# Shaping a minibinder for a Skermanella cofactor biosynthesis protein

The target is a dinitrogenase iron-molybdenum cofactor biosynthesis domain-containing protein from Skermanella, possibly a single domain of it.

Target sequence: MRFALTSLDLETVTPHAGRCRSFLVFEAEAGDEPVKVKDLLLAEDQIFHVFESDGPHPLDEVKVVITGNAREKFIKKCASRGIQAVLTSETDPVAAIKGFFAGTLPAPAPLPEKCDHDH

Its binding site is built largely from loops, with neighbouring strand and helix residues. The binder is a 65-residue minibinder.

Starting design: MRYRIELDGYTIYATLTDENKVLVAVYDEDDGKIYYFIADNESDEGLEEEVENKALELLEKLKNQ

Predicted starting complex, target first:
């Protein structure tokens, strides 16, 4: 299956999913090493923040979008197109895809009260 | 190759794409907007210098708007 990862530097997973034009595209199956397919650069009118059409979109080729963060509107727009939006603090694209399949992706930090105890 | 520069409330990311294009993304820390510049890599200089020059060009344009 194909993955798109939001990436402002085309090397790491970055936040800002709804305004992002730049994605890393990987092909992977569970248990396999993810393979980089391409960089995907959206046109300005194709960023999900402004894309209101039901017509074809370049991200339609992927099943999963992995991002550092996203607003609810972005998540719902992905879902309406059959795309699962996944939020993670993991910045390595390969580790993010492997963690997705394993169900081990880091989420935003635990609730602050737990982190405060540990220093 | 990638560049990350923080200046005047902007975070600037610059890199080359797999099609040898210069990609510059300028993230405005105050309002969350992202400004993009995408162009062919036309420098005879090293890749690092071309990416840096394009990032500085975009930042100058934003300051003058």
């Amino acid at each position: 299956m194909r993955f798109a990862l939001t990436s402002l530097d085309l090397e790491t997973v970055t936040p800002h999913a709804g305004r992002c034009r730049s994605f890393l595209v990987f092909e992977a199956e569970a248990g396999d090493e993810p393979v980089k397919v391409k960089d995907l650069l959206l046109a300005e009118d194709q960023i999900f923040h402004v894309f209101e059409s039901d017509g074809p979109h370049p991200l339609d080729e992927v099943k999963v979008v992995i991002t550092g963060n996203a607003r609810e509107k972005f998540i719902k727009k992905c879902a309406s197109r059959g795309i699962q939006a996944v939020l993670t603090s993991e910045t390595d694209p390969v580790a993010a895809i492997k963690g997705f399949f394993a169900g081990t992706l880091p989420a935003p930090a635990p609730l602050p009260e737990k982190c405060d105890h540990d220093h | 190759m990638r560049y990350r520069i923080e200046l005047d409330g902007y975070t600037i990311y610059a890199t080359l794409t797999d099609e040898n294009k210069v990609l510059v993304a300028v993230y405005d820390e105050d309002d969350g907007k992202i400004y993009y510049f995408i162009a062919d890599n036309e420098s005879d200089e090293g890749l690092e210098e071309e990416v840096e020059n394009k990032a500085l060009e975009l930042l100058e344009k934003l300051k003058n708007q």

The target offers hydrophobic side chains (L8, L10, L41), acidic ones (D9, E11, D39) and a polar, basic stretch (H16, R19, R21, S22). The binder meets them with its second, third and fourth strands and nearby loops. Each trial alters the current lead, meaning the best design so far. Every structure and binding outcome here is computed rather than measured.

## Trial 1

Q: How do Y27E and Y35E affect the binder's recognition of the target?

A: Predicted recognition improves, and this becomes the current lead. On the third strand, Y27 simply rests against target H16, whereas E27 hydrogen-bonds to it and also reaches target L8. Binder position 35, on the fourth strand, has no lasting contact either way. Position 27 is the likelier contributor, but the changes are not separated.

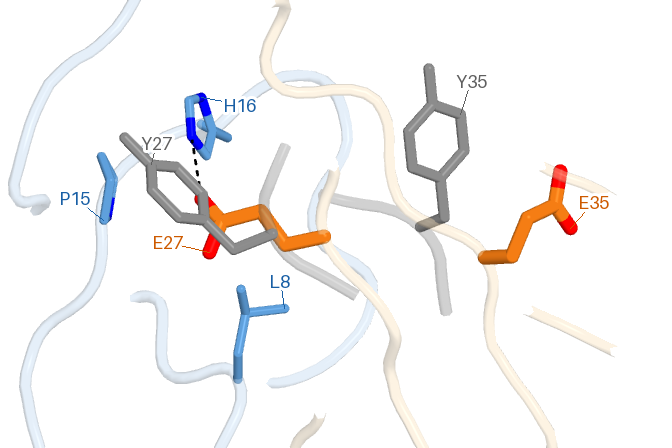
Y27E and Y35E near target L8, P15 and H16, with the old binder laid onto the new pose, old side chains gray, new ones orange and target residues blue. These views use one predicted model apiece and draw its polar contacts as dashes; the description keeps to bonds found in a majority of the models.

## Trial 2

Q: After L23F and K33E, does the binder bind more or less avidly?

A: Apparently neither; predicted binding looks unchanged, so the current lead stays. The larger F23 on the third strand extends beyond target L10 to S22 and L41, and E33 on the fourth forms a salt bridge with target R19. Losses elsewhere, including binder Y36's hydrogen bond to target S22, may offset these gains.

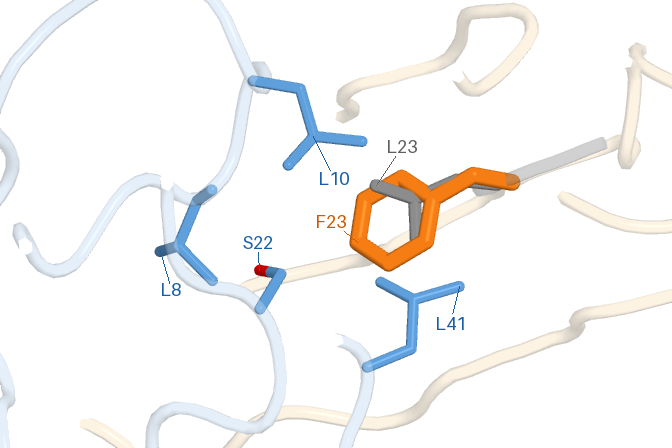
L23F beside target L8, L10, S22 and L41.

## Trial 3

Q: Is D18K with E29F an upgrade over the current lead?

A: No, it's a predicted downgrade. The binder's loop residue D18 nestles against target K38 and D39 and hydrogen-bonds with D39, despite their shared negative charge. Lysine loses these contacts and brings its positive charge near target K36, plausibly explaining the decline. Binder loop position 29 only skims the target before and after.

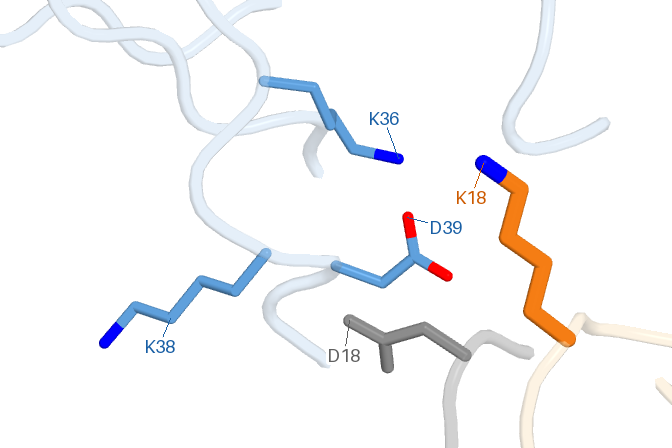
D18K with target K36, K38 and D39.

## Trial 4

Q: Do Y13I and D18S leave affinity intact?

A: No, predicted affinity drops. On the second strand, I13 touches target L8 and D9 just as tyrosine does. S18 still hydrogen-bonds with target D39 and removes the like-charge pairing, but gives up the close fit against K38 and D39. Either change could be responsible.

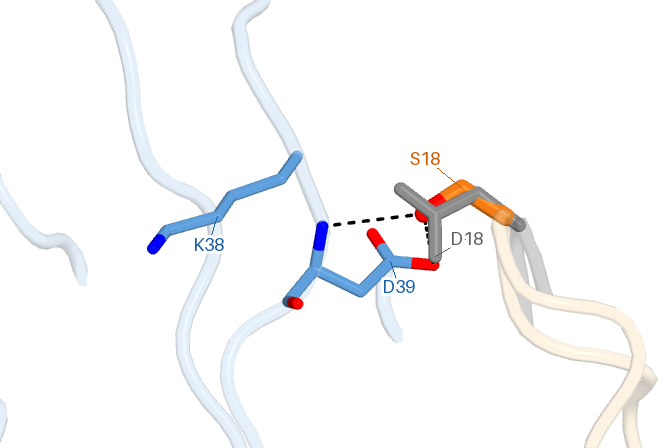
D18S beside target K38 and D39.

## Trial 5

Q: What do E27H and G32I do to recognition?

A: Predicted recognition suffers badly, and no reliable bound arrangement emerges. Histidine replaces the glutamate that hydrogen-bonds to target H16. Isoleucine adds bulk and restricts the backbone where a fourth-strand glycine grazes target H16 and R19. Both are plausible causes, but there are no new contacts to judge by.

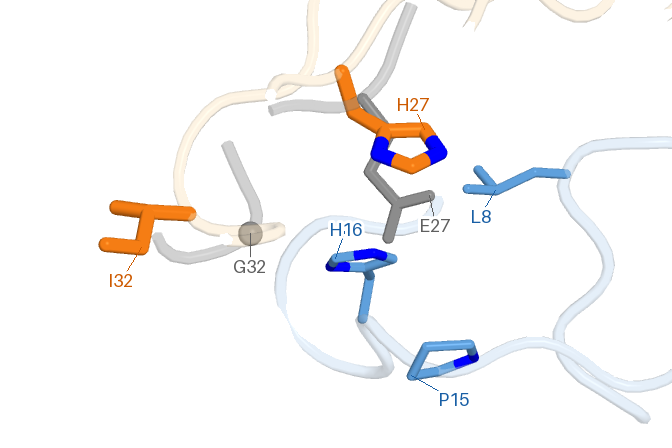
G32I and E27H with target L8, P15 and H16.

## Trial 6

Q: With D18S alone, does the binder bind more or less avidly?

A: Less avidly, the prediction suggests. Serine again hydrogen-bonds with target D39 without fitting closely against it or K38, and binder T17 loses touch with D39. Aspartate's fit in this loop seems to be worth more than relief from charge repulsion.

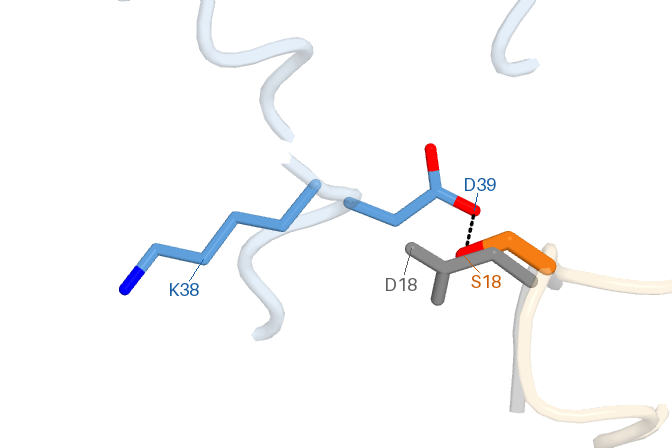
D18S next to target K38 and D39.

## Trial 7

Q: Is T15L with D18H an upgrade for binding?

A: No, it's a computed downgrade. On the second strand, L15 keeps threonine's contact with target L10 and adds D9. H18, however, loses the hydrogen bonds to target D39 and only brushes K36 and D39. The earlier trials make position 18 the likelier cause.

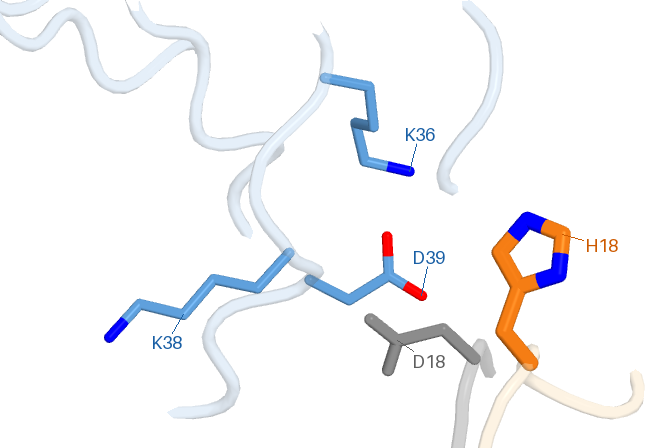
D18H near target K36, K38 and D39.

## Trial 8

Q: Does E27R leave affinity intact?

A: Yes, predicted affinity is about the same, and the current lead keeps E27. Arginine loses the hydrogen bond to target H16 but lies along target L8, P15 and H16. Since charge reversal is tolerated, surface contact may matter more here than a negative charge.

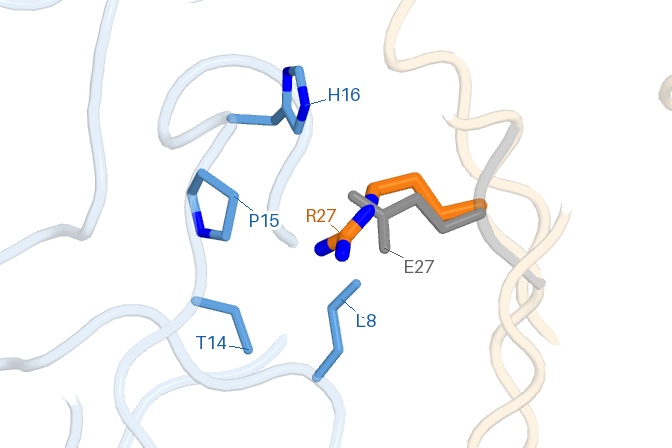
E27R among target L8, T14, P15 and H16.

## Trial 9

Q: How does recognition respond to T17D and K33Y?

A: Predicted recognition suffers greatly, and the binder cannot be placed with confidence. T17, on the second strand, touches target L10 and D39, so aspartate there would face a hydrophobic side chain and another acid. That mismatch could explain the result, although replacing K33, which lightly meets target R19, may contribute.

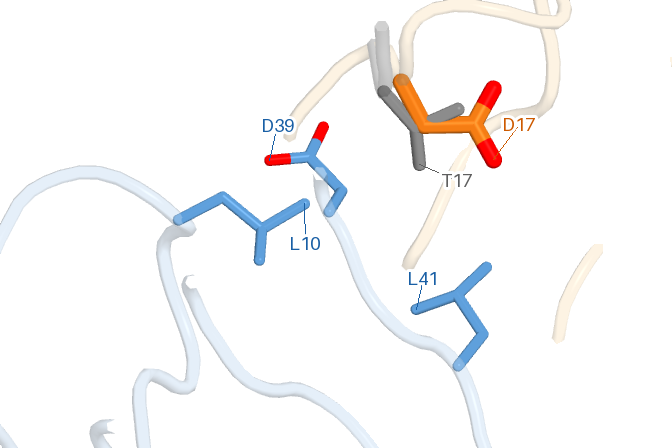
T17D laid onto the earlier design's pose, with target L10, D39 and L41.

## Trial 10

Q: After R2H and G32Q, is binding more or less avid?

A: Apparently neither in the prediction, so neither change is kept. Binder loop position 2 trades its salt bridge with target E11 for a hydrogen bond and contact with D9 and E11. Q32 reaches target H16 and P112 and hydrogen-bonds to R71. The gains may balance the lost charge pair.

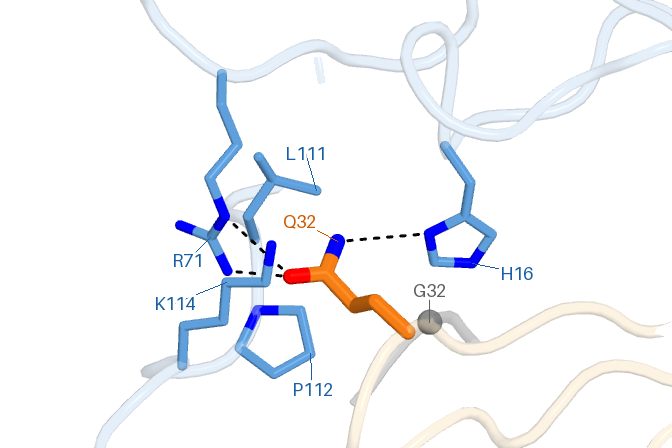
G32Q with target H16, R71, L111, P112 and K114.

## Trial 11

Q: Are D18A and G32E an upgrade over the current lead?

A: No, they're a large predicted downgrade, leaving the bound position uncertain. Alanine cannot supply D18's side-chain hydrogen bond to the backbone of target D39, and glutamate adds bulk and charge at binder position 32. The similarly sized Q32 is tolerated in trial 10, which points toward D18A without clearing G32E.

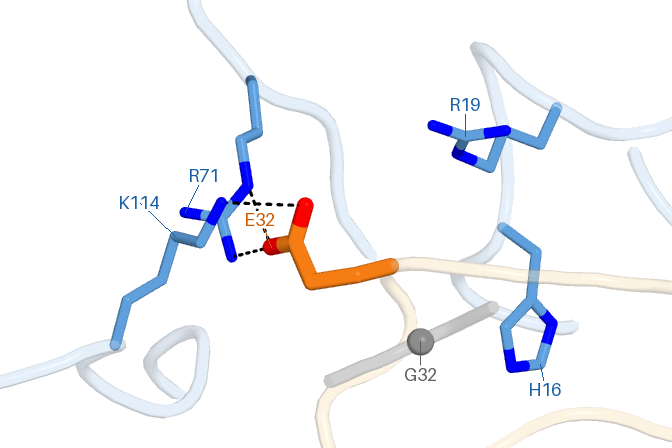
G32E with target H16, R19, R71 and K114.

## Trial 12

Q: Does affinity stay intact with I34L and I38L?

A: No, modelled affinity drops. L34 still meets target L8 and R19, while L38 keeps target L41 and adds R21, so their own contacts don't explain it. Both sit on the fourth strand, which beta-branched isoleucine may support better. Elsewhere, binder T17 loses target D39, and binder Y36 loses its hydrogen bond to target S22.

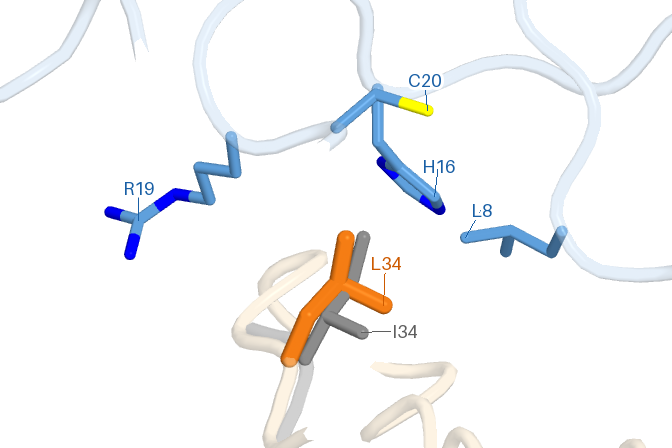
I34L beside target L8, H16, R19 and C20.

## Trial 13

Q: What is the effect of Y36F on recognition?

A: Predicted recognition improves, and F36 joins the current lead. Removing the hydroxyl from this fourth-strand residue sacrifices hydrogen bonds to target S22 and the R21 backbone. The ring stays against target L8 and R21 and now meets C20. Perhaps those bonds do not repay the cost of taking the hydroxyl out of water.

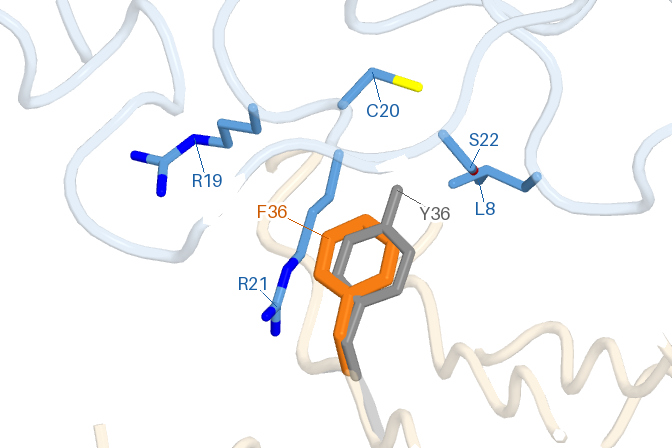
Y36F among target L8, R19, C20, R21 and S22.

## Trial 14

Q: After D40P, does the binder hold the target more or less avidly?

A: Far less avidly, according to the prediction. Binder position 40 makes no persistent target contact in either form, so the effect is probably indirect. Proline lacks a backbone NH and may distort the fourth strand, which carries I34, F36 and I38.

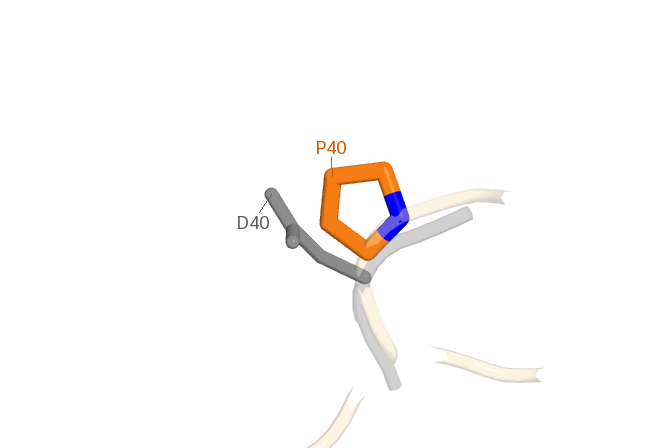
D40P, with no target residue close enough to be drawn.

## Trial 15

Q: Is T17S an upgrade for binding?

A: No, it's a predicted sideways move, and T17 stays. Serine retains contact with target D39 but, lacking threonine's methyl group, loses L10 and L41. Binder K21 now reaches target L41, which may compensate.

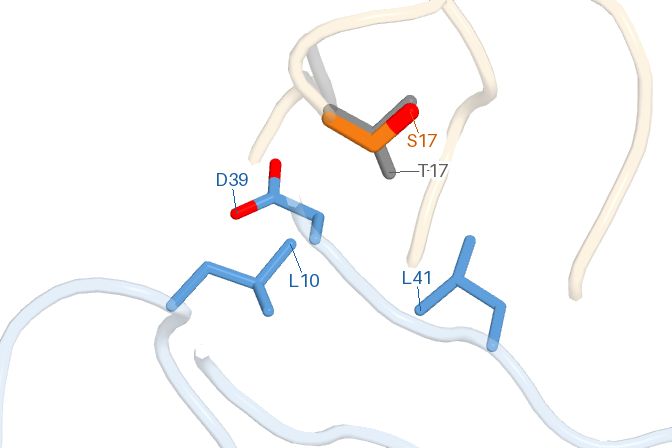
T17S beside target L10, D39 and L41.

## Trial 16

Q: Do E27V and D30P leave affinity where it is?

A: No, predicted affinity actually increases, and both enter the current lead. V27 rests against target H16, giving up glutamate's hydrogen bond and its contact with target L8. Binder E29 now hydrogen-bonds to H16, and binder I34 also touches it. D30 skims target P112 and K114, whereas P30 has no stable contact and may instead stiffen the loop that presents E29.

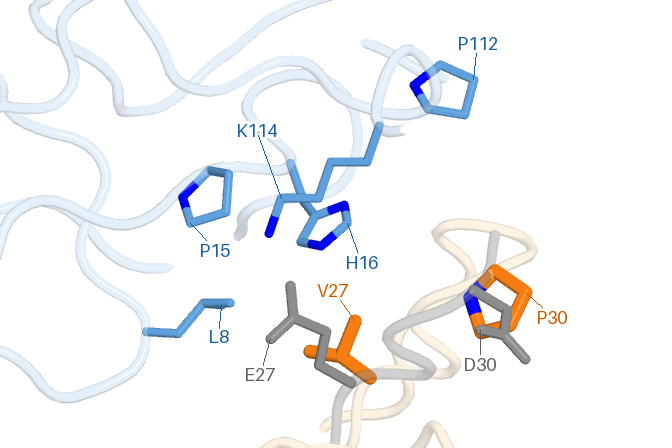
E27V and D30P with target L8, P15, H16, P112 and K114.

## Trial 17

Q: How does V27E affect recognition?

A: Predicted recognition suffers sharply, so V27 stays. Glutamate regains target L8 and its hydrogen bond to target H16, but binder E29 loses its own bond to H16. With P30 present, valine is thus strongly preferred, perhaps because it suits the strand and leaves H16 available to E29. The same glutamate is part of an improvement in trial 1, so its value appears to depend on context.

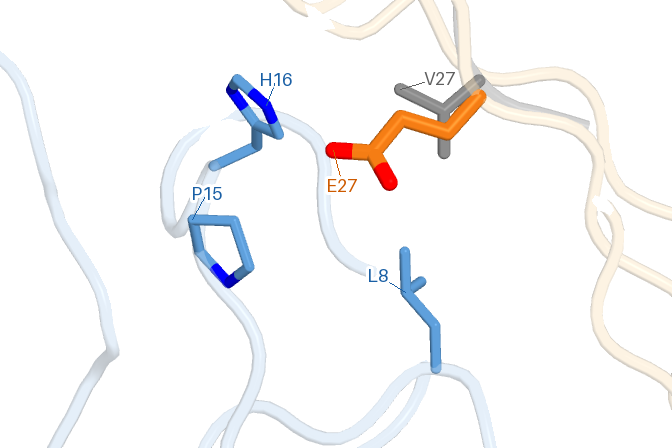
V27E near target L8, P15 and H16.

## Trial 18

Q: After T15A, is binding more or less avid?

A: Apparently neither; computed binding looks unchanged, and T15 is retained. Alanine touches target D9 and L10 as threonine does, suggesting that a small side chain suffices and the hydroxyl adds little.

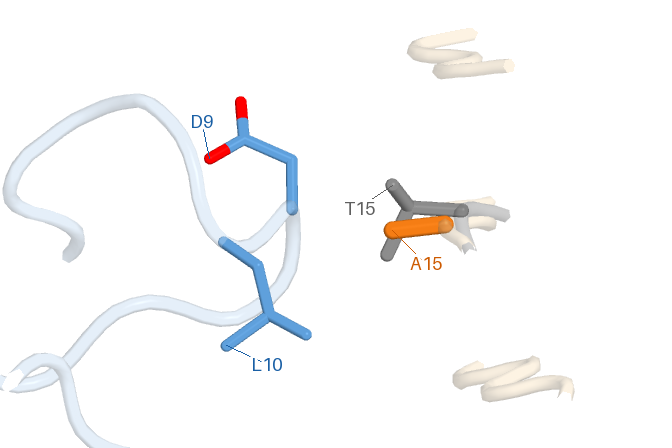
T15A beside target D9 and L10.

## Trial 19

Q: Is R2K with E29S an upgrade over the current lead?

A: No, it's a steep predicted downgrade. K2 preserves the salt bridge with target E11 but not arginine's close fit, while the short S29 loses the hydrogen bond to target H16. That bond also disappears in trial 17, making E29S the stronger suspect, though it is not tested alone.

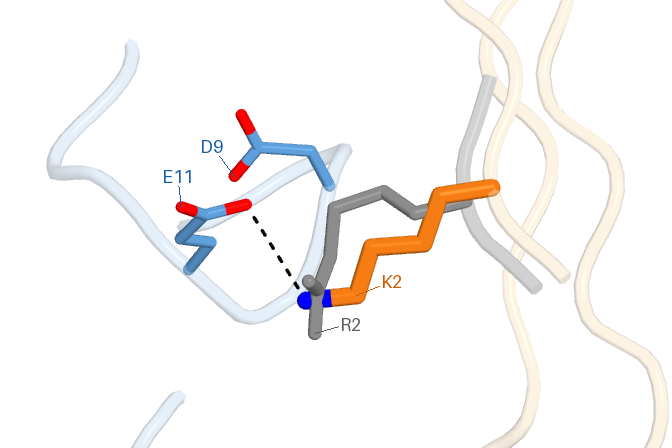
R2K with target D9 and E11.

## The final design

The best design is the lead from trial 16. It carries Y27V, D30P, Y35E and Y36F relative to the start, is predicted to bind far better, and has a confidently modelled interface.

Final sequence: MRYRIELDGYTIYATLTDENKVLVAVVDEPDGKIEFFIADNESDEGLEEEVENKALELLEKLKNQ

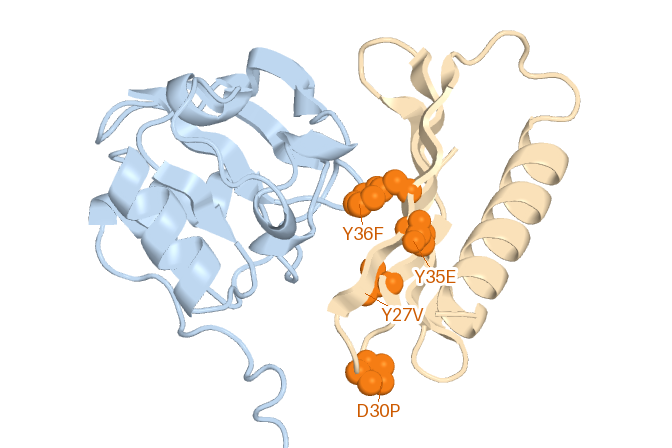
The whole final complex, with the target pale blue, the binder pale orange and side chains that differ from the start as orange spheres.

## What this target wants

The predictions favor a largely hydrophobic strand surface over the target's leucines: binder Y13, I34 and F36 on L8, L23 on L10, and I38 on L41. Phenylalanine is preferred to tyrosine at binder position 36, and isoleucines at 34 and 38 to a pair of leucines. Small, uncharged side chains suit 15 and 17.

Around this surface, they favor well-placed polar loop residues: binder D18 against target D39, and binder E29 bonded to target H16, accompanied by V27 and P30. Binder R2 pairs with target E11, although histidine is tolerated there alongside Q32.

They argue against replacing binder D18, putting proline at strand position 40, or restoring E27 once P30 is present. Paired changes also cast doubt on aspartate at 17, serine at 29, and H27 with I32. Extra contacts or hydrogen bonds alone are no assurance of better predicted binding.